The target is a ChrR-like cupin domain-containing protein from Rhodospirillales.

Target sequence: MSITHHPTEATVLDHAAGRMHAATGAVVAAHLQACPQCRALARMGEAIGGSLLEALTPEAMAPDALAVAMALLDRPAPVPPAPPPPALLDGVELPRVVQRLAQRRGGLGRWRWLAPGIQRISLLPEPGARRDGTVLYLLKIAPGTAIPEHGHHGHEMVCVLAGSFTDALGQFRPGDLAETGPEVEHTPVADAGTSCICLSATDAPLRFRSRAARLMQSVMGY

Starting minibinder sequence: MKSLVEQLMEYAKKQLEERGFGEVVSLDNFKVMKDGVYAQFRIYDVNGEERQLVIFIPKEELKS

The predicted pose of the binder on its target:
């Protein structure tokens, strides 16, 4: 099945240069797991980065650069890490990036209601950690549910893991990635049938309207 | 207390693995610049394939 919605080329190249925030980087990584076209573009960006590194003239050589190089040659090669075992959530195979996050924090937690028809599992920041302006979560959207406008000024990235949703740009199926800016006027609607499960990231803080929600956001570090 | 290589590896594991690039395997090259270090890391990505990424590590993240 072909992937029909991709991140922009600029987004893929930022990912390949290691310049992306952890939350948006995770969503792009999930897409790259499913999309050979974007993997190829990412590898091209990585090759360009390597060529530019080789061309750099250092401002100063590290005084111990030779000793460091010799120590690296003498070190045992690192053992390649085993891939994480497959993990299911509601019968849906999770992308490896999510599986690694789950391993690091000892699990994913439980679905919690965000709004009518919308459940969430927060992934980043980890529980108890200070928010750094990046939020990553899993969403489960009941069939026919429209997602209200977030009211945030940053960009949002969404990768579909199961089911589908439709907006003015078309239908997004498993592996598809949607990038939306604050100018987006259309509300995506989960299609009929099964729930839409997706991995979502925002590179700006969520803004809540109520005083109670704003207090919760400050305490919880959203 | 930590060597430059150890600091670069620690930074990369935190930043690249948290950004979903995969598992950092090794530091393959680096060049020290006035404001930091350009460093090339080998990783195993989400598909188990080796990739090489170059990132910039500001000197503020490193201890002299």
């Amino acid at each position: 099945m072909s992937i029909t919605h991709h991140p922009t080329e600029a987004t893929v190249l930022d990912h390949a240069a290691g310049r992306m925030h952890a939350a948006t980087g995770a969503v792009v990584a999930a897409h790259l797991q499913a999309c050979p076209q974007c993997r190829a573009l990412a590898r091209m960006g990585e090759a360009i980065g390597g060529s530019l590194l080789e061309a750099l003239t250092p401002e100063a050589m590290a005084p111990d650069a030779l000793a460091v190089a010799m120590a690296l040659l003498d070190r045992p090669a690192p053992v390649p890490p085993a891939p994480p075992p497959p993990a299911l959530l509601d019968g849906v195979e999770l992308p490896r990036v999510v599986q690694r996050l789950a391993q690091r924090r000892g699990g994913l937690g439980r679905w919690r209601w965000l709004a009518p028809g919308i459940q969430r599992i927060s992934l980043l920041p980890e529980p108890g950690a200070r928010r750094d302006g990046t939020v990553l979560y899993l969403l489960k959207i009941a069939p026919g549910t429209a997602i209200p406008e977030h009211g945030h000024h940053g960009h949002e990235m969404v990768c579909v893991l199961a089911g589908s949703f439709t907006d003015a740009l078309g239908q997004f199926r498993p592996g598809d990635l949607a990038e939306t800016g604050p100018e987006v006027e259309h509300t995506p609607v989960a299609d009929a049938g099964t729930s839409c499960i997706c991995l979502s990231a925002t590179d700006a803080p969520l803004r809540f309207r109520s005083r109670a929600a704003r207090l919760m956001q400050s305490v919880m570090g959203y | 207390m930590k060597s430059l290589v150890e600091q670069l590896m620690e930074y990369a594991k935190k930043q690249l693995e948290e950004r979903g690039f995969g598992e950092v395997v090794s530091l393959d090259n680096f060049k020290v610049m006035k404001d930091g270090v350009y460093a090339q890391f080998r990783i195993y990505d989400v598909n188990g394939e080796e990739r090489q990424l170059v990132i910039f590590i500001p000197k503020e993240e490193l201890k002299s």

Every structure and binding outcome here comes from computation, and none has been measured.

## Mutant 1: Q40H and V46G

Q40H and V46G together seem highly unfavorable to predicted binding against the template, the best design so far and here the starting binder. Originally, strand residue Q40 rests on target L53, while loop residue V46 meets target Q33 and R96. The mutant cannot be placed reliably, so its contacts are unknown and neither mutation can be singled out.

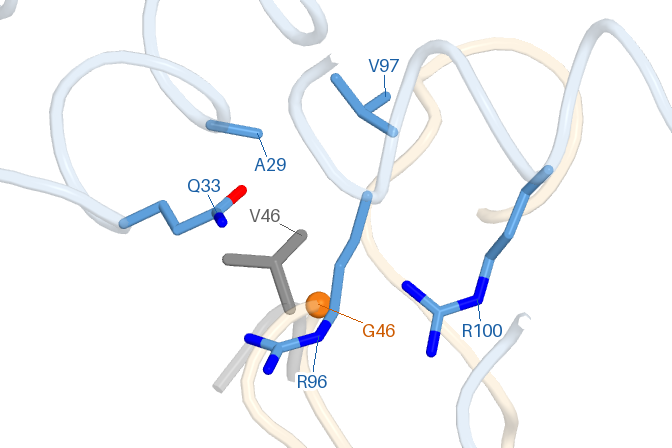
V46G, overlaid on the template's pose near target Q33, R96 and V97, with the old side chain gray, the new orange and target residues blue. Here and below, any dashes link polar atoms that lie close in one sampled model; the text follows the consensus of the predictions, so the two can differ.

## Mutant 2: Y44W

The Y44W mutant is predicted to bind about as well as the template. In the binder's second strand, either ring lies against target P80 and P81. Prolines pair well with aromatic faces, and tyrosine apparently already meets that need. Y44 stays.

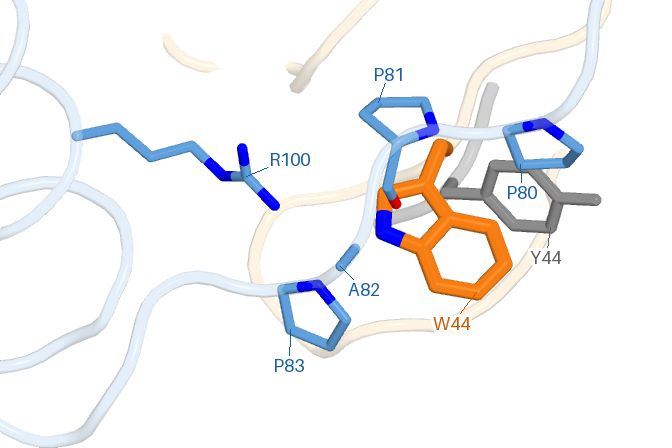
Y44W beside target P80 and P81.

## Mutant 3: R19V

For R19V, the computed binding call is essentially unchanged. The binder's loop arginine hydrogen-bonds to the backbone of target G18 and M20 and leans on M20 and A22. Valine keeps only the A22 contact, which suggests that those bonds contribute little net benefit. The template retains arginine.

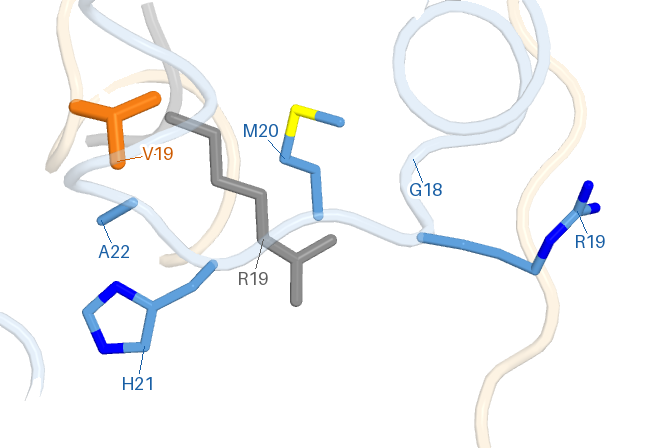
R19V beside target G18, M20 and A22.

## Mutant 4: Q52R

The Q52R mutant is modelled to engage the target far more strongly than the template. Both side chains, in the third strand, only graze target E46, so local contacts do not explain the gain. Elsewhere, binder V5 and Q15 acquire hydrogen bonds to target D64 and G18, and binder F21 reaches target M20. Q52R joins the template.

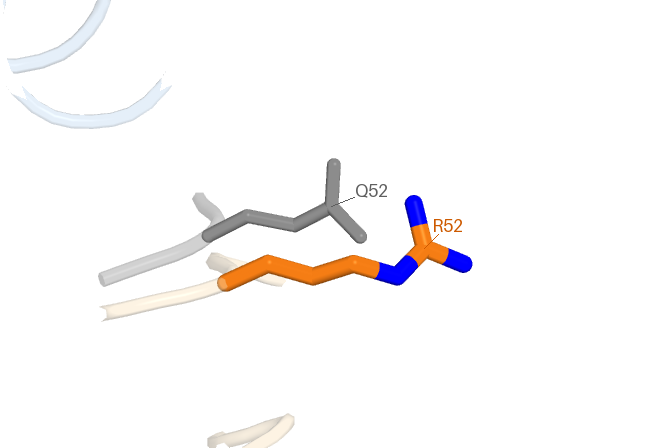
Q52R, with no target residue near enough to draw.

## Mutant 5: G20L

G20L seems favorable to predicted binding. The binder's loop glycine scarcely reaches target V97, whereas leucine nestles against target A22, L101 and R104. Covering this largely nonpolar patch plausibly accounts for the gain, even though the contacts that arrived with Q52R disappear. G20L is carried forward.

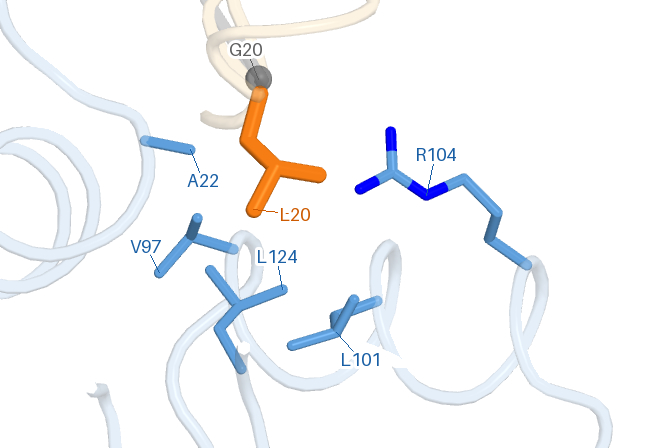
G20L among target A22, V97, L101 and R104.

## Mutant 6: F21Y and Y44W

With F21Y and Y44W, computed binding is judged better than the template's. Binder Y21 keeps the ring contacts with target H15 and G18, and its hydroxyl adds hydrogen bonds to the backbone of target H15, R19 and M20. Binder W44 stays on the prolines and now bonds to the backbone of target P78.

Y44W alone was neutral in an earlier template, which hints at F21Y, but the tyrosine is never tested separately. Both mutations enter the template.

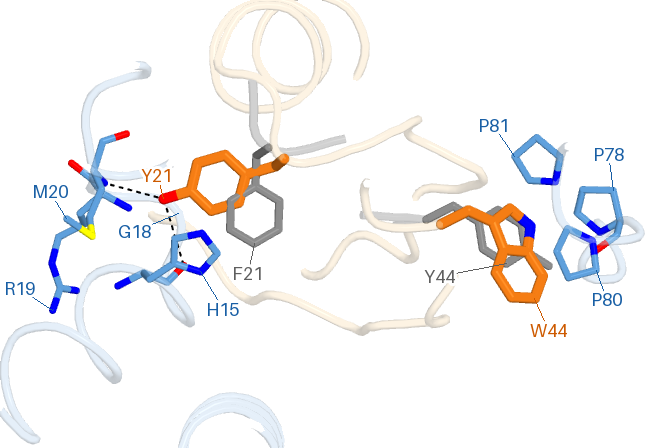
F21Y and Y44W with target H15, G18, R19, M20, P78, P80 and P81.

## Mutant 7: L20I and V46D

For L20I with V46D, the prediction is much weaker binding. Binder L20 lies against target V97, L101 and R104, but isoleucine sits by target H15 instead. Aspartate at binder position 46 gives up target V97 for R96 and a salt bridge with R100. Lost nonpolar packing at either site could be responsible, and both mutations are dropped.

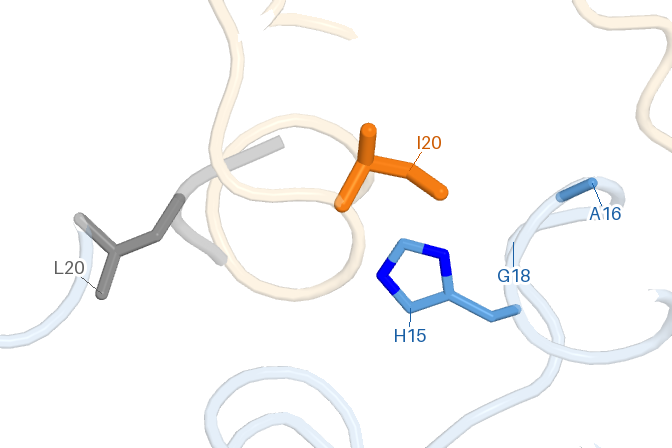
L20I near target H15, A16 and G18, with the old binder overlaid on the new pose.

## Mutant 8: N29L

The N29L mutant is expected to hold the target about as firmly as the template. In the first strand, asparagine touches target L53 and hydrogen-bonds to E54, while leucine simply lies against both. Added packing may offset the missing bond. N29 remains.

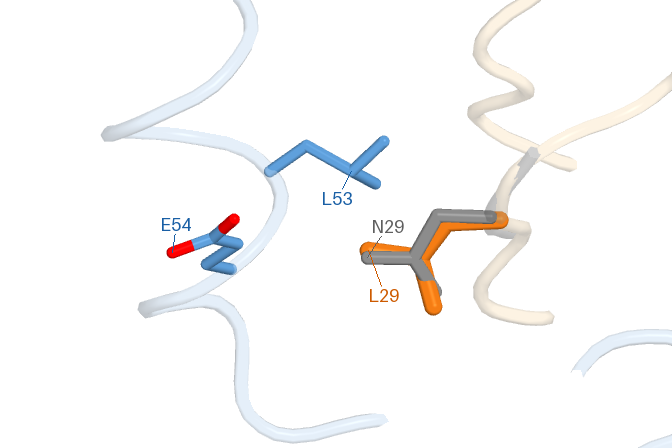
N29L beside target L53 and E54.

## Mutant 9: L53N

L53N appears unfavorable to predicted binding. The binder's third-strand leucine fits against target A16 and E46. Asparagine exchanges that packing for a hydrogen bond to the A16 backbone, probably poor compensation for taking a polar amide out of water. The template keeps leucine.

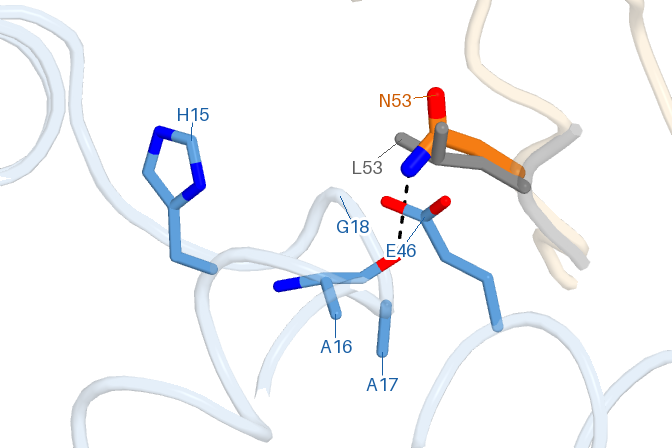
L53N near target A16 and E46.

## Mutant 10: E49S and R52N

With E49S and R52N, modelled binding is judged worse. Binder E49 forms a salt bridge with target R43, whereas serine finds no lasting partner. Asparagine at binder position 52 contacts target E46 more closely than arginine and bonds to it through the backbone. The cost may come from the broken bridge, the removal of R52 or both. Neither mutation is kept.

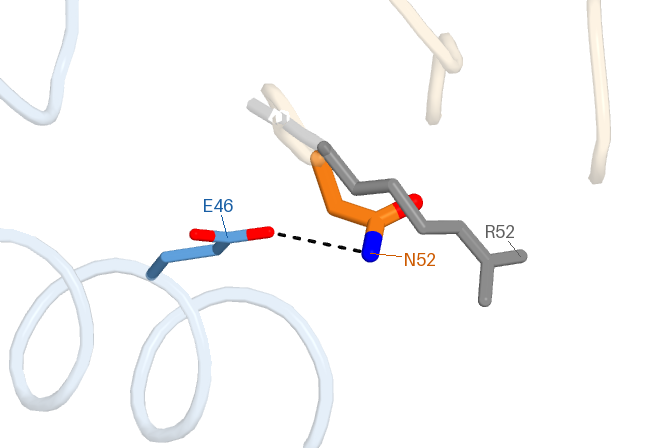
R52N beside target E46.

## Mutant 11: E60S

For E60S, predicted binding is about level with the template's. Neither residue in this binder loop makes persistent contact with the target, consistent with a position outside the interface. E60 stays.

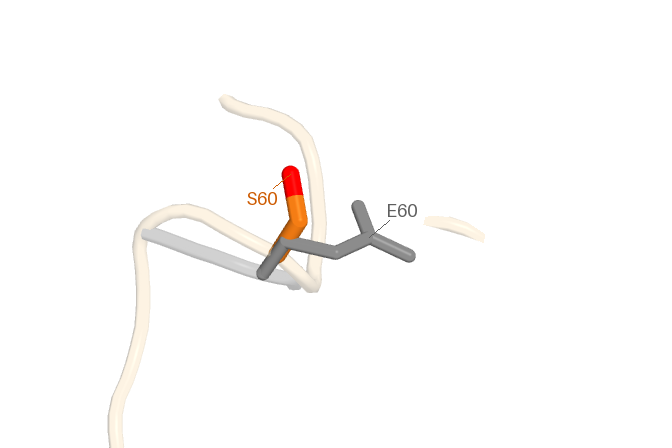
E60S, with no target residue close enough to show.

## Mutant 12: V46Q and N47Q

The mutant carrying V46Q and N47Q is predicted to engage the target far less strongly. Binder Q46 still touches target V97 and adds a backbone bond to R100. Binder Q47 preserves asparagine's contacts with target A29 and Q33 but loses the backbone bond to R96. Longer polar side chains may suit this loop poorly, though the local changes hardly explain so large a drop. The template is retained.

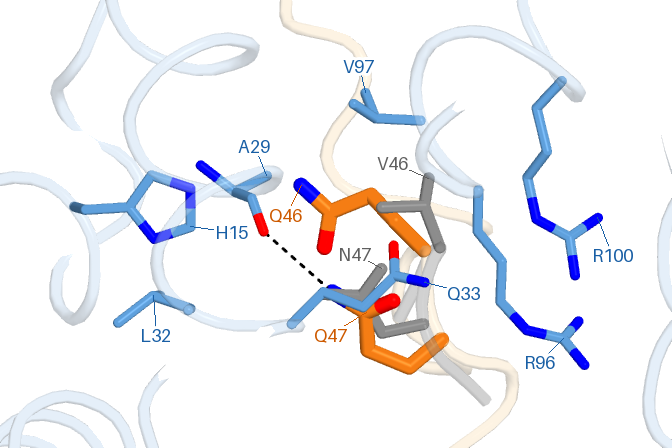
V46Q and N47Q near target A29, Q33, R96, V97 and R100.

## Mutant 13: D28R

D28R seems inconsequential for predicted binding. The first-strand aspartate only brushes target L73, and arginine brushes L73 and D74 without forming a salt bridge. The position is probably too peripheral for its charge to matter, and D28 remains.

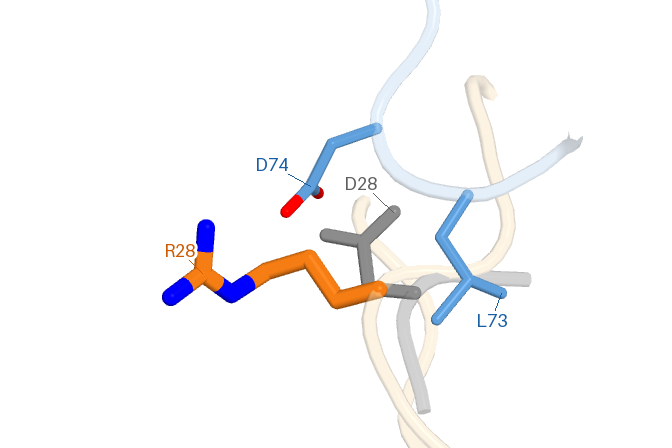
D28R near target L73 and D74.

## Mutant 14: V32E

Computed binding of the V32E mutant is judged roughly equivalent to the template's. Glutamate loses valine's contact with target M61 but preserves the main-chain hydrogen bond with target E59. This part of the first strand may rely chiefly on its backbone. V32 is kept.

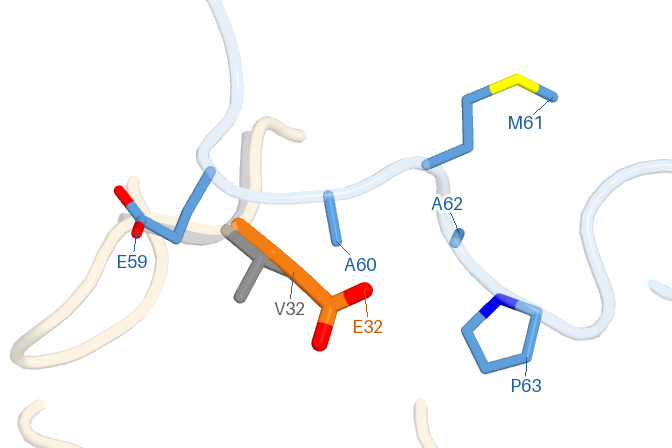
V32E beside target E59 and M61.

## Mutant 15: M33R and V46E

For M33R with V46E, the predicted call is weakened binding. First-strand M33 lies on target L56 and T57, while arginine bonds to the T57 backbone and forms a salt bridge with target E59. Glutamate at binder position 46 leaves target V97 for R96. Both mutations trade nonpolar side chains for charged ones, so either could carry the cost. Neither is adopted.

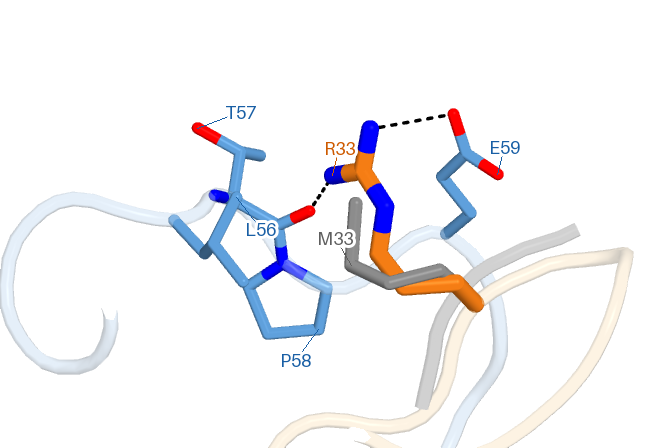
M33R beside target L56, T57 and E59.

## Mutant 16: V46A

The V46A mutant is modelled to bind less strongly than the template. Alanine still reaches target V97 and gains a backbone bond to R100, while binder E18 loses its bond to target R104. This mutation isolates position 46 and suggests that valine's branched, nonpolar shape fills the site or supports the loop better. That reading also fits the paired mutants with glycine, aspartate, glutamine and glutamate here. V46 stays.

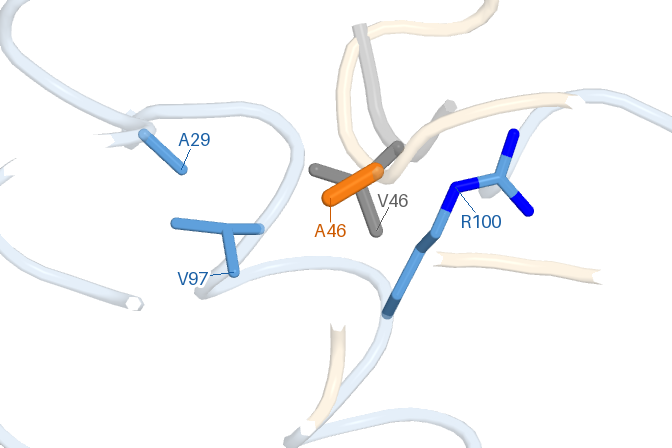
V46A near target A29, V97 and R100.

## What the target favors

The best design is mutant 6, which carries G20L, F21Y, Y44W and Q52R. It has a confidently modelled interface and is predicted to bind far better than the starting binder.

Final sequence: MKSLVEQLMEYAKKQLEERLYGEVVSLDNFKVMKDGVYAQFRIWDVNGEERRLVIFIPKEELKS

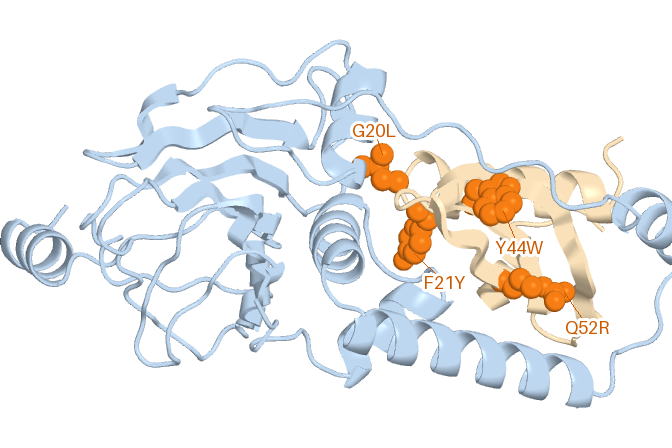
The final complex, with the target pale blue, the binder pale orange and the mutated side chains as orange spheres.

The predictions favor nonpolar side chains at three binder positions: L20 against target V97, L101 and R104, V46 against target V97, and L53 against target A16 and E46. They also favor R52, for reasons the contacts leave unclear, and the pairing of Y21 with W44, aromatic residues that both pack against the target and bond to its backbone.

The final model also rests on salt bridges from binder E49 and R51 to target R43 and E46, and on binder K31 bonding to the backbone of target L53, E54 and L56, though none of these is tested alone. Binder positions 19, 28, 29, 32 and 60 tolerate the substitutions tried.

The predictions argue against shrinking binder V46 or giving up nonpolar packing at positions 20, 46 and 53 for polar contacts. Against this target, a new hydrogen bond or salt bridge does not by itself signal better predicted binding.